# Substitutions in a helical minibinder against YcgZ

A lone proline, its ring offering a small nonpolar surface, marks one end of the site considered here on YcgZ, a two-component-system connector protein from Pantoea. The rest of the site is mostly helical and mixes aromatic, aliphatic and charged side chains.

Target sequence, possibly one domain of the protein: MHNSGNRKPADRFRNHYASDEAEARAFNMGTVVYELIDSGTVISRKSVCCKLLARLERCESPEEEHLYFRMIRSLFGRH

Starting binder, 86 residues: SEREELLEKLEELVEKAKEAAEAGDMEALLEVLEELEEVILELVPPEKREEIKKKFRKLREQLAEEGDPAFALEIIAAIIPVVAMQ

This is the structural model for those sequences.
């Protein structure tokens, strides 16, 4: 009976993403999508963007800020 | 080992979704989302099952209406790591 942590779920999926940046994007988008699903908010480009903007306002790391900004651009970059 | 089987299944779904998106095959992407829902339903308590089904039905309808394979792939690929945390 061992209480092993389940706090590193994405580590097992690193080989399935093209890059570390793609993995980080997918993981952060996942937590956004999960929040929307859990709150009952309809999932759309707009609602995802609103969540990312809220994170951008509260982030404390330049790396997180850059990531969220790129994710927002991707949603409205039309590709 | 049960967790390993879960992770293997999730890895298969990511690969299926990637291939479907490259082919522009929305029907295949929605099928992957359905398989993902089934995995999630086995992991959640019974009292949350109906809520999850409603949310995934809504999600499928929205993605089908948009008809955007790249967005559908992003959503599927985003949900999978969260499921793996459980």

All verdicts on binding were computed from structures that were themselves predicted, and nothing was measured. A script chose each substitution and applied it to the baseline, meaning the best binder so far. The first baseline was the starting design, which the modelling could not place on the target with confidence.

## Variant 1

Changing methionine 85 to leucine, in the binder's fourth helix, left predicted binding essentially unchanged. The leucine lay against the target's Pro9, whereas the methionine had no dependable placement. That small nonpolar contact brought no evident advantage, and the starting design remained the baseline.

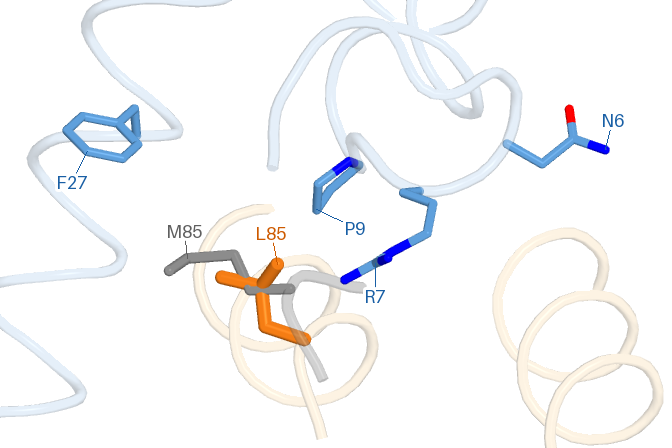
Methionine 85 to leucine near the target's Asn6, Arg7, Pro9 and Phe27, with the old side chain gray, the new one orange and target residues blue. Here and below, any dashes link polar atoms that lie close in one sampled model; the text follows the consensus of the predictions, so the two can differ.

## Variant 2

With isoleucine 79 to valine, also in helix 4, the design ranked about the same. Valine kept the branched, nonpolar character with one carbon fewer. The binder's position was uncertain in both forms, and isoleucine stayed.

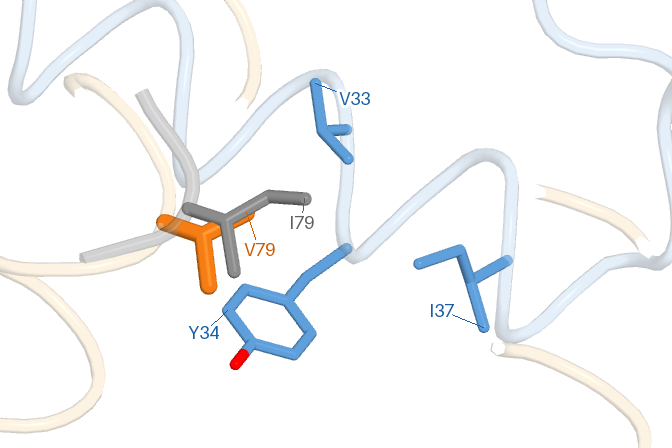
Isoleucine 79 to valine, with the target's Val33, Tyr34 and Ile37.

## Variant 3

Phenylalanine 71 to threonine, in helix 4, was predicted to impair binding. Neither version docked convincingly, so no particular lost contact could be blamed. Trading a broad aromatic ring for a short, partly polar side chain may have removed useful hydrophobic surface. Phenylalanine was kept.

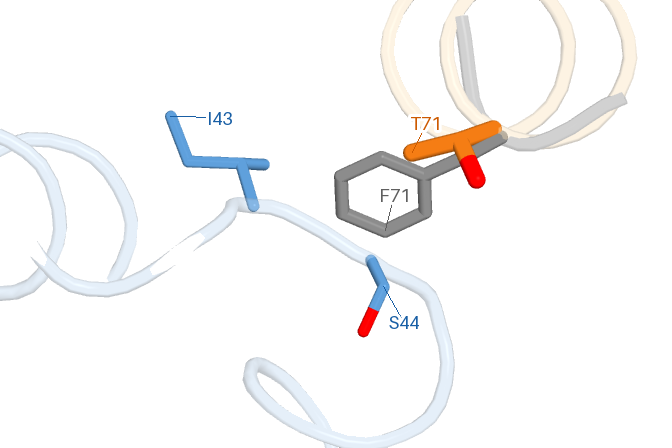
Phenylalanine 71 to threonine near the target's Ile43 and Ser44, with the old binder laid onto the new pose.

## Variant 4

Substituting glutamate 11 to leucine in helix 1 made no real difference to predicted affinity. Exchanging a negative charge for a hydrophobic group left the complex as poorly defined as before, and the substitution was dropped.

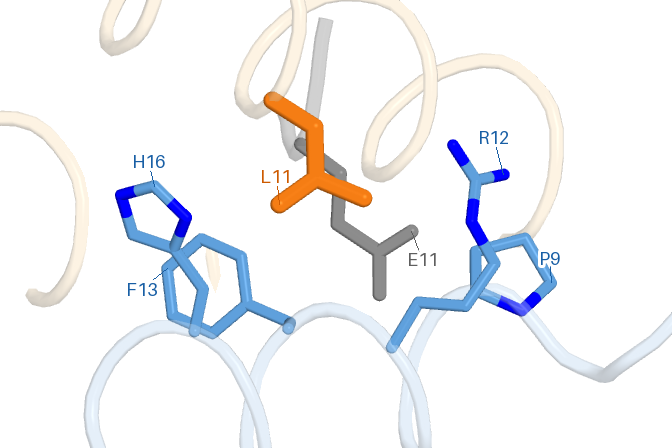
Glutamate 11 to leucine beside the target's Pro9, Arg12, Phe13 and His16.

## Variant 5

For methionine 85 to asparagine, predicted binding held roughly level. The polar amide gave no reliable arrangement on the target. Like the leucine tried at this helix 4 position, it did not displace the baseline.

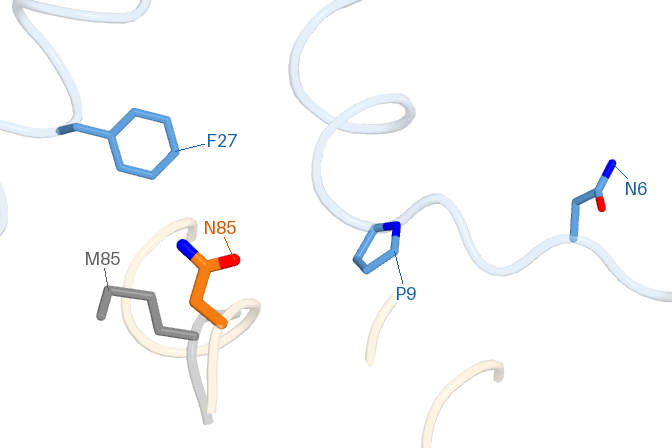
Methionine 85 to asparagine, with the target's Asn6, Pro9 and Phe27.

## Variant 6

Alanine 77 to valine, in helix 4, neither raised nor lowered the ranking appreciably. Two extra methyl groups did not settle the binder onto the target, and alanine was retained.

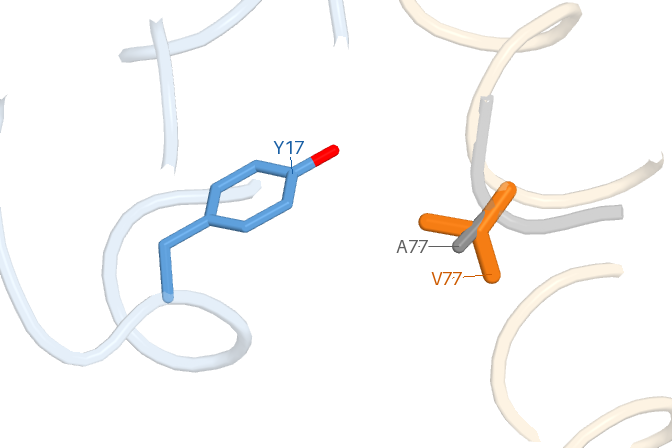
Alanine 77 to valine next to the target's Tyr17.

## Variant 7

After arginine 3 to lysine, near the start of helix 1, predicted affinity stayed about where it was. The exchange preserved a long, positively charged side chain, and the docking remained unresolved. It was not carried forward.

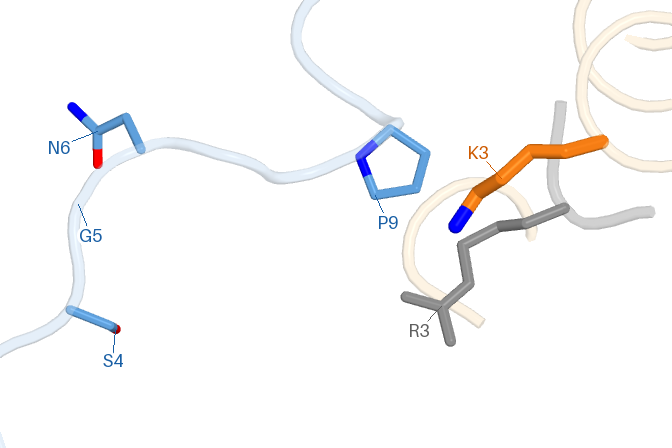
Arginine 3 to lysine near the target's Ser4, Gly5, Asn6 and Pro9.

## Variant 8

Lysine 58 to methionine, in helix 3, had little effect on predicted binding. Methionine removed the charge while keeping a flexible chain of similar length, but neither residue had trustworthy contacts. The baseline stood.

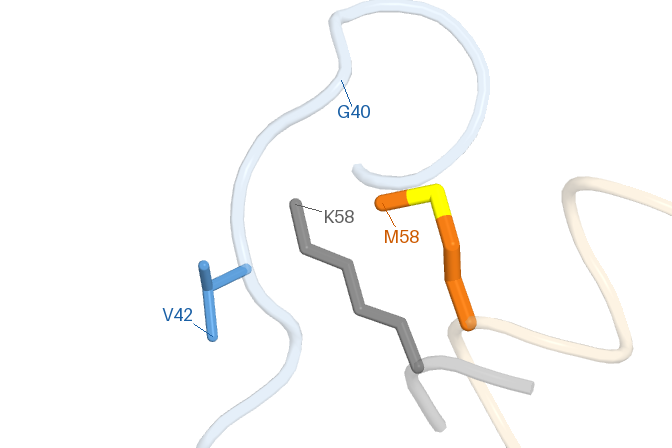
Lysine 58 to methionine, with the target's Gly40 and Val42.

## Variant 9

With alanine 78 to leucine, in helix 4, predicted affinity fell. The models were too uncertain before and after for contacts to explain the drop. One possibility was that the position had little room for a larger side chain. Alanine stayed.

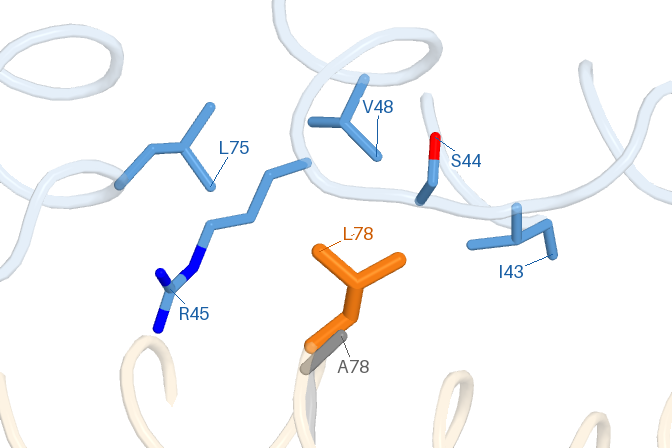
Alanine 78 to leucine near the target's Ile43, Ser44, Arg45, Val48 and Leu75, with the old binder laid onto the new pose.

## Variant 10

The design carrying alanine 78 to methionine ranked worse than the baseline and was set aside. Again there was no dependable complex to inspect. Methionine is unbranched and more flexible than leucine, so the shared result suggested a problem of size more than shape.

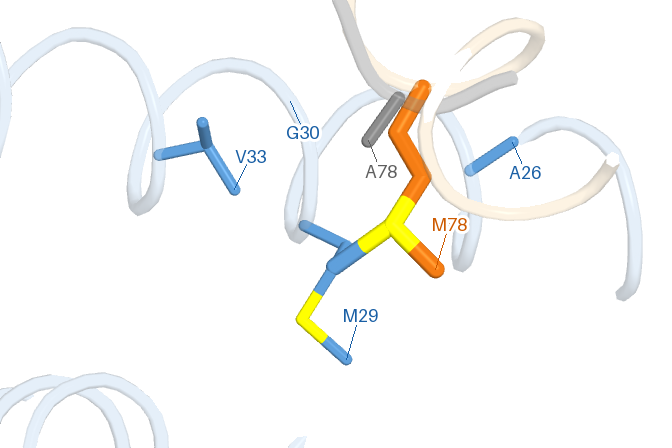
Alanine 78 to methionine among the target's Ala26, Met29, Gly30 and Val33.

## Variant 11

Valine 82 to isoleucine, in helix 4, left the ranking much as it was. One more carbon on a branched side chain did not resolve where the binder sat, and the starting design continued as the baseline.

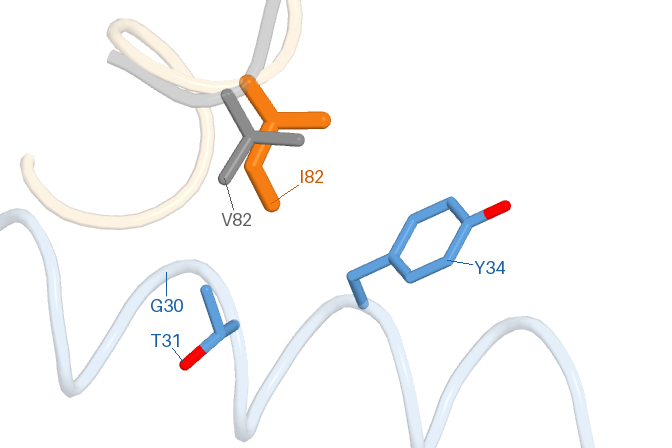
Valine 82 to isoleucine, with the target's Gly30, Thr31 and Tyr34.

## Variant 12

Proline 81 to tyrosine, in helix 4, was predicted to improve binding greatly. The previously unsettled binder now took a defined position, with Tyr81 nestled against the target's Tyr17, Glu23, Ala26 and Phe27.

A large ring plausibly suited this patch, which offered two aromatic neighbors and an alanine methyl group. Proline also lacks the backbone NH needed for regular helical hydrogen bonding, so its removal may have steadied helix 4. This variant could not separate the two effects. It became the baseline.

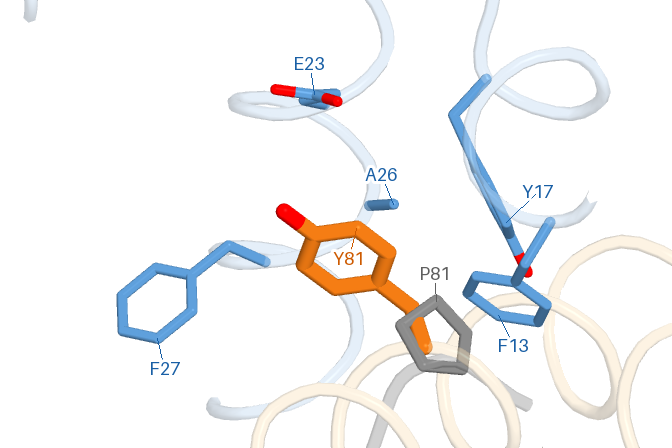
Proline 81 to tyrosine among the target's Phe13, Tyr17, Glu23, Ala26 and Phe27.

## Variant 13

On changing phenylalanine 71 to glutamine, predicted affinity fell steeply. In the baseline, the ring had rested on the target's Ile43, Ser44, Arg45 and Val48, while with glutamine the binder could no longer be placed reliably. A polar amide was probably a poor cover for the isoleucine and valine. Together with the threonine result, this pointed to a need for a large hydrophobic group, and Phe71 was kept.

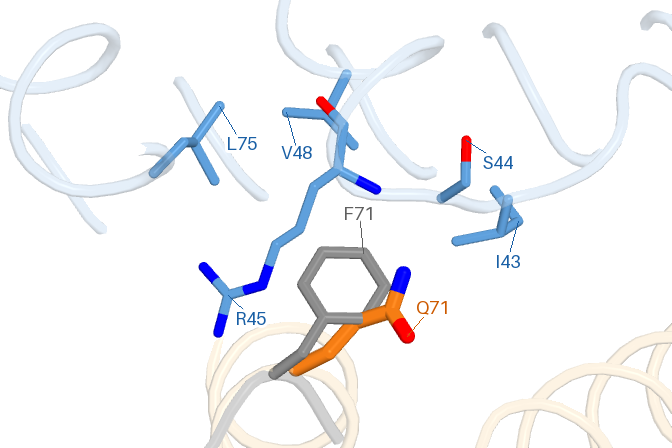
Phenylalanine 71 to glutamine near the target's Ile43, Ser44, Arg45, Val48 and Leu75, with the variant laid onto the earlier design's pose.

## Variant 14

Aspartate 68 to proline, in the loop before helix 4, sharply reduced predicted binding. The aspartate had formed a salt bridge with the target's Arg45, and the proline variant had no well-defined complex. Losing the charge pair was a likely cause, although proline's restricted backbone could also have distorted the loop. Asp68 stayed.

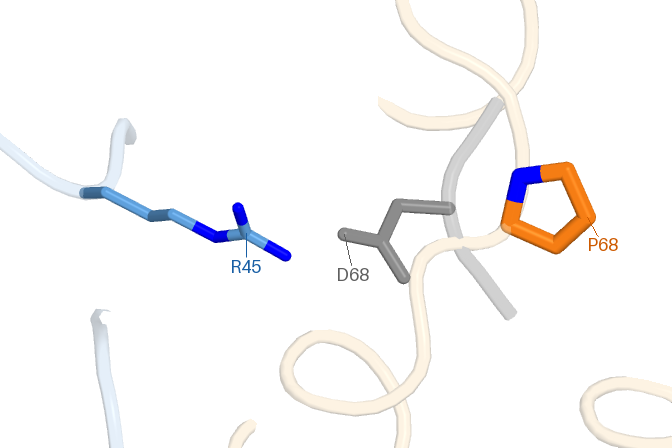
Aspartate 68 to proline beside the target's Arg45.

## Variant 15

With alanine 78 to valine, the design ranked far worse. The alanine's methyl group had sat against the target's Met29, and with valine the docking became uncertain. All three larger residues tried here had now lost ground, suggesting that helix 4 approached the target too closely for extra bulk. Valine's weaker preference for helices may have added to the cost. The baseline kept Ala78.

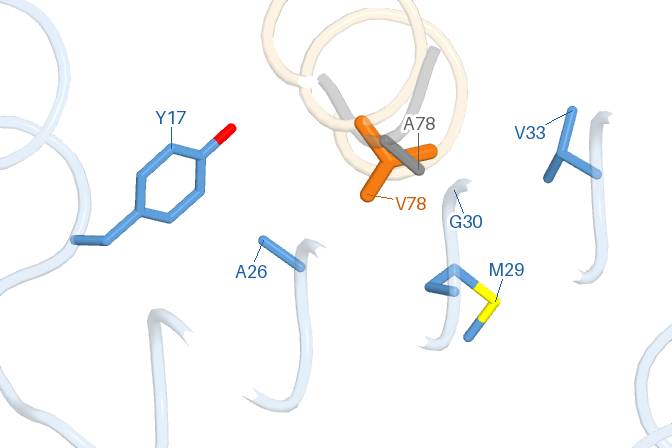
Alanine 78 to valine, with the target's Tyr17, Ala26, Met29, Gly30 and Val33.

## Variant 16

For leucine 7 to phenylalanine, in helix 1, predicted affinity rose by a wide margin. Leucine had touched the target's Pro9 and Ala10. Phenylalanine kept both contacts and also reached the target's Phe13. Its longer, flatter side chain probably covered more of this nonpolar patch, with proline and phenylalanine rings both making good partners for an aromatic face. Phe7 joined Tyr81 in the baseline.

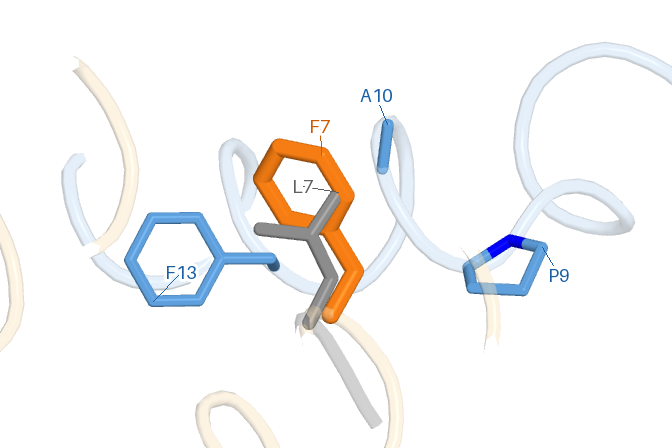
Leucine 7 to phenylalanine against the target's Pro9, Ala10 and Phe13.

## Variant 17

Isoleucine 52 to serine, in helix 3, improved predicted binding. Neither residue made consistent contact with the target, and the differences appeared elsewhere. The binder's Glu11 gained a salt bridge to the target's Arg12, and its Ile79 came to rest on the target's Tyr34. The binder's Lys18 lost a hydrogen bond to the target's His16 but gained packing against it.

The smaller side chain may have let the binder's helices shift, though the contacts did not show how. Ser52 was carried forward.

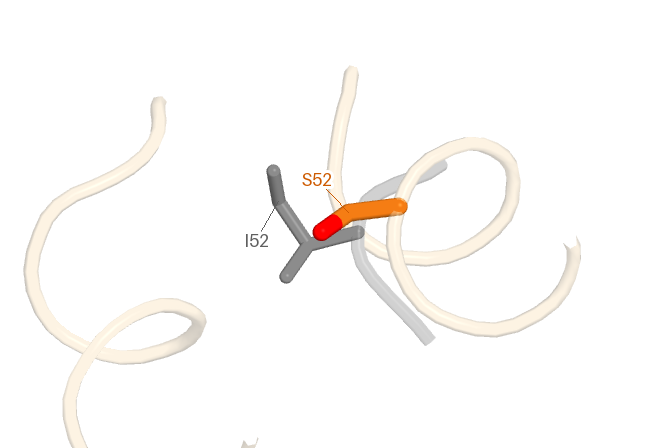
Isoleucine 52 to serine, with no target residue close enough to be drawn.

## Variant 18

Leucine 59 to lysine, in helix 3, ranked worse. Leucine had leaned on the target's Ile43. Lysine kept that contact, reached the target's Ile37 and hydrogen-bonded to the backbone of its Thr41. Elsewhere, the binder's Phe56 and Val82 gained packing on the target's Ile37 and Phe27, respectively. However, the binder's Glu11 lost its packing on Phe13, and its Lys55 lost a salt bridge to the target's Asp38.

The new contacts apparently did not repay those losses, or perhaps the cost of putting a charge beside two isoleucines. Leu59 was retained.

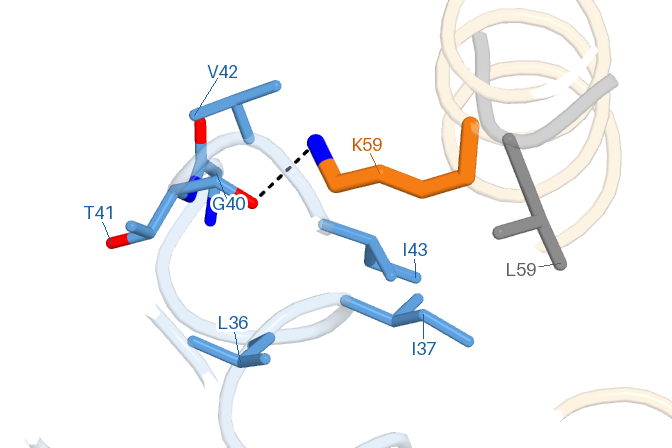
Leucine 59 to lysine near the target's Leu36, Ile37, Gly40, Thr41, Val42 and Ile43.

## The final design

The best design overall was variant 17, which combined leucine 7 to phenylalanine, isoleucine 52 to serine and proline 81 to tyrosine. It ranked far better than the start and had a confidently predicted interface.

Final binder: SEREELFEKLEELVEKAKEAAEAGDMEALLEVLEELEEVILELVPPEKREESKKKFRKLREQLAEEGDPAFALEIIAAIIYVVAMQ

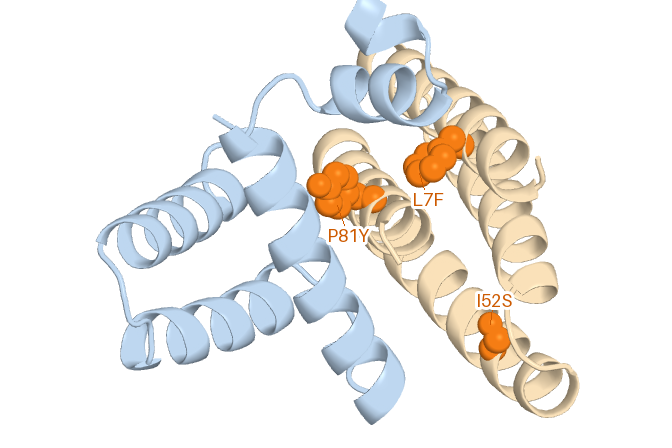
The whole final complex, with the target pale blue, the binder pale orange and the side chains that differ from the start as orange spheres.

## What the predictions favor for this target

The predictions favored large aromatic side chains at three binder positions. Phe7 covered the target's Pro9, Ala10 and Phe13. Phe71 lay on the target's Ile43, Ser44, Arg45, Val48 and Leu75. Tyr81 fitted among the target's Tyr17, Ala26 and Phe27, and in the final model it also hydrogen-bonded to Glu23.

Between these anchors, the models preferred a small alanine at binder position 78, facing the target's Ala26 and Met29. Leucine was preferred to lysine at 59, beside the target's Ile43, and aspartate to proline at 68, opposite Arg45. Serine at 52 appeared to help indirectly.

Further salt bridges joined the binder's Glu11, Lys55 and Glu74 to the target's Arg12, Asp38 and Arg25, respectively, though their individual value was not isolated. The neutral substitutions were all made before the binder had a settled position, so they said little about what the final interface would tolerate.

The predictions argued against smaller polar residues at binder position 71, added bulk at 78, lysine at 59, and proline at 68 or 81.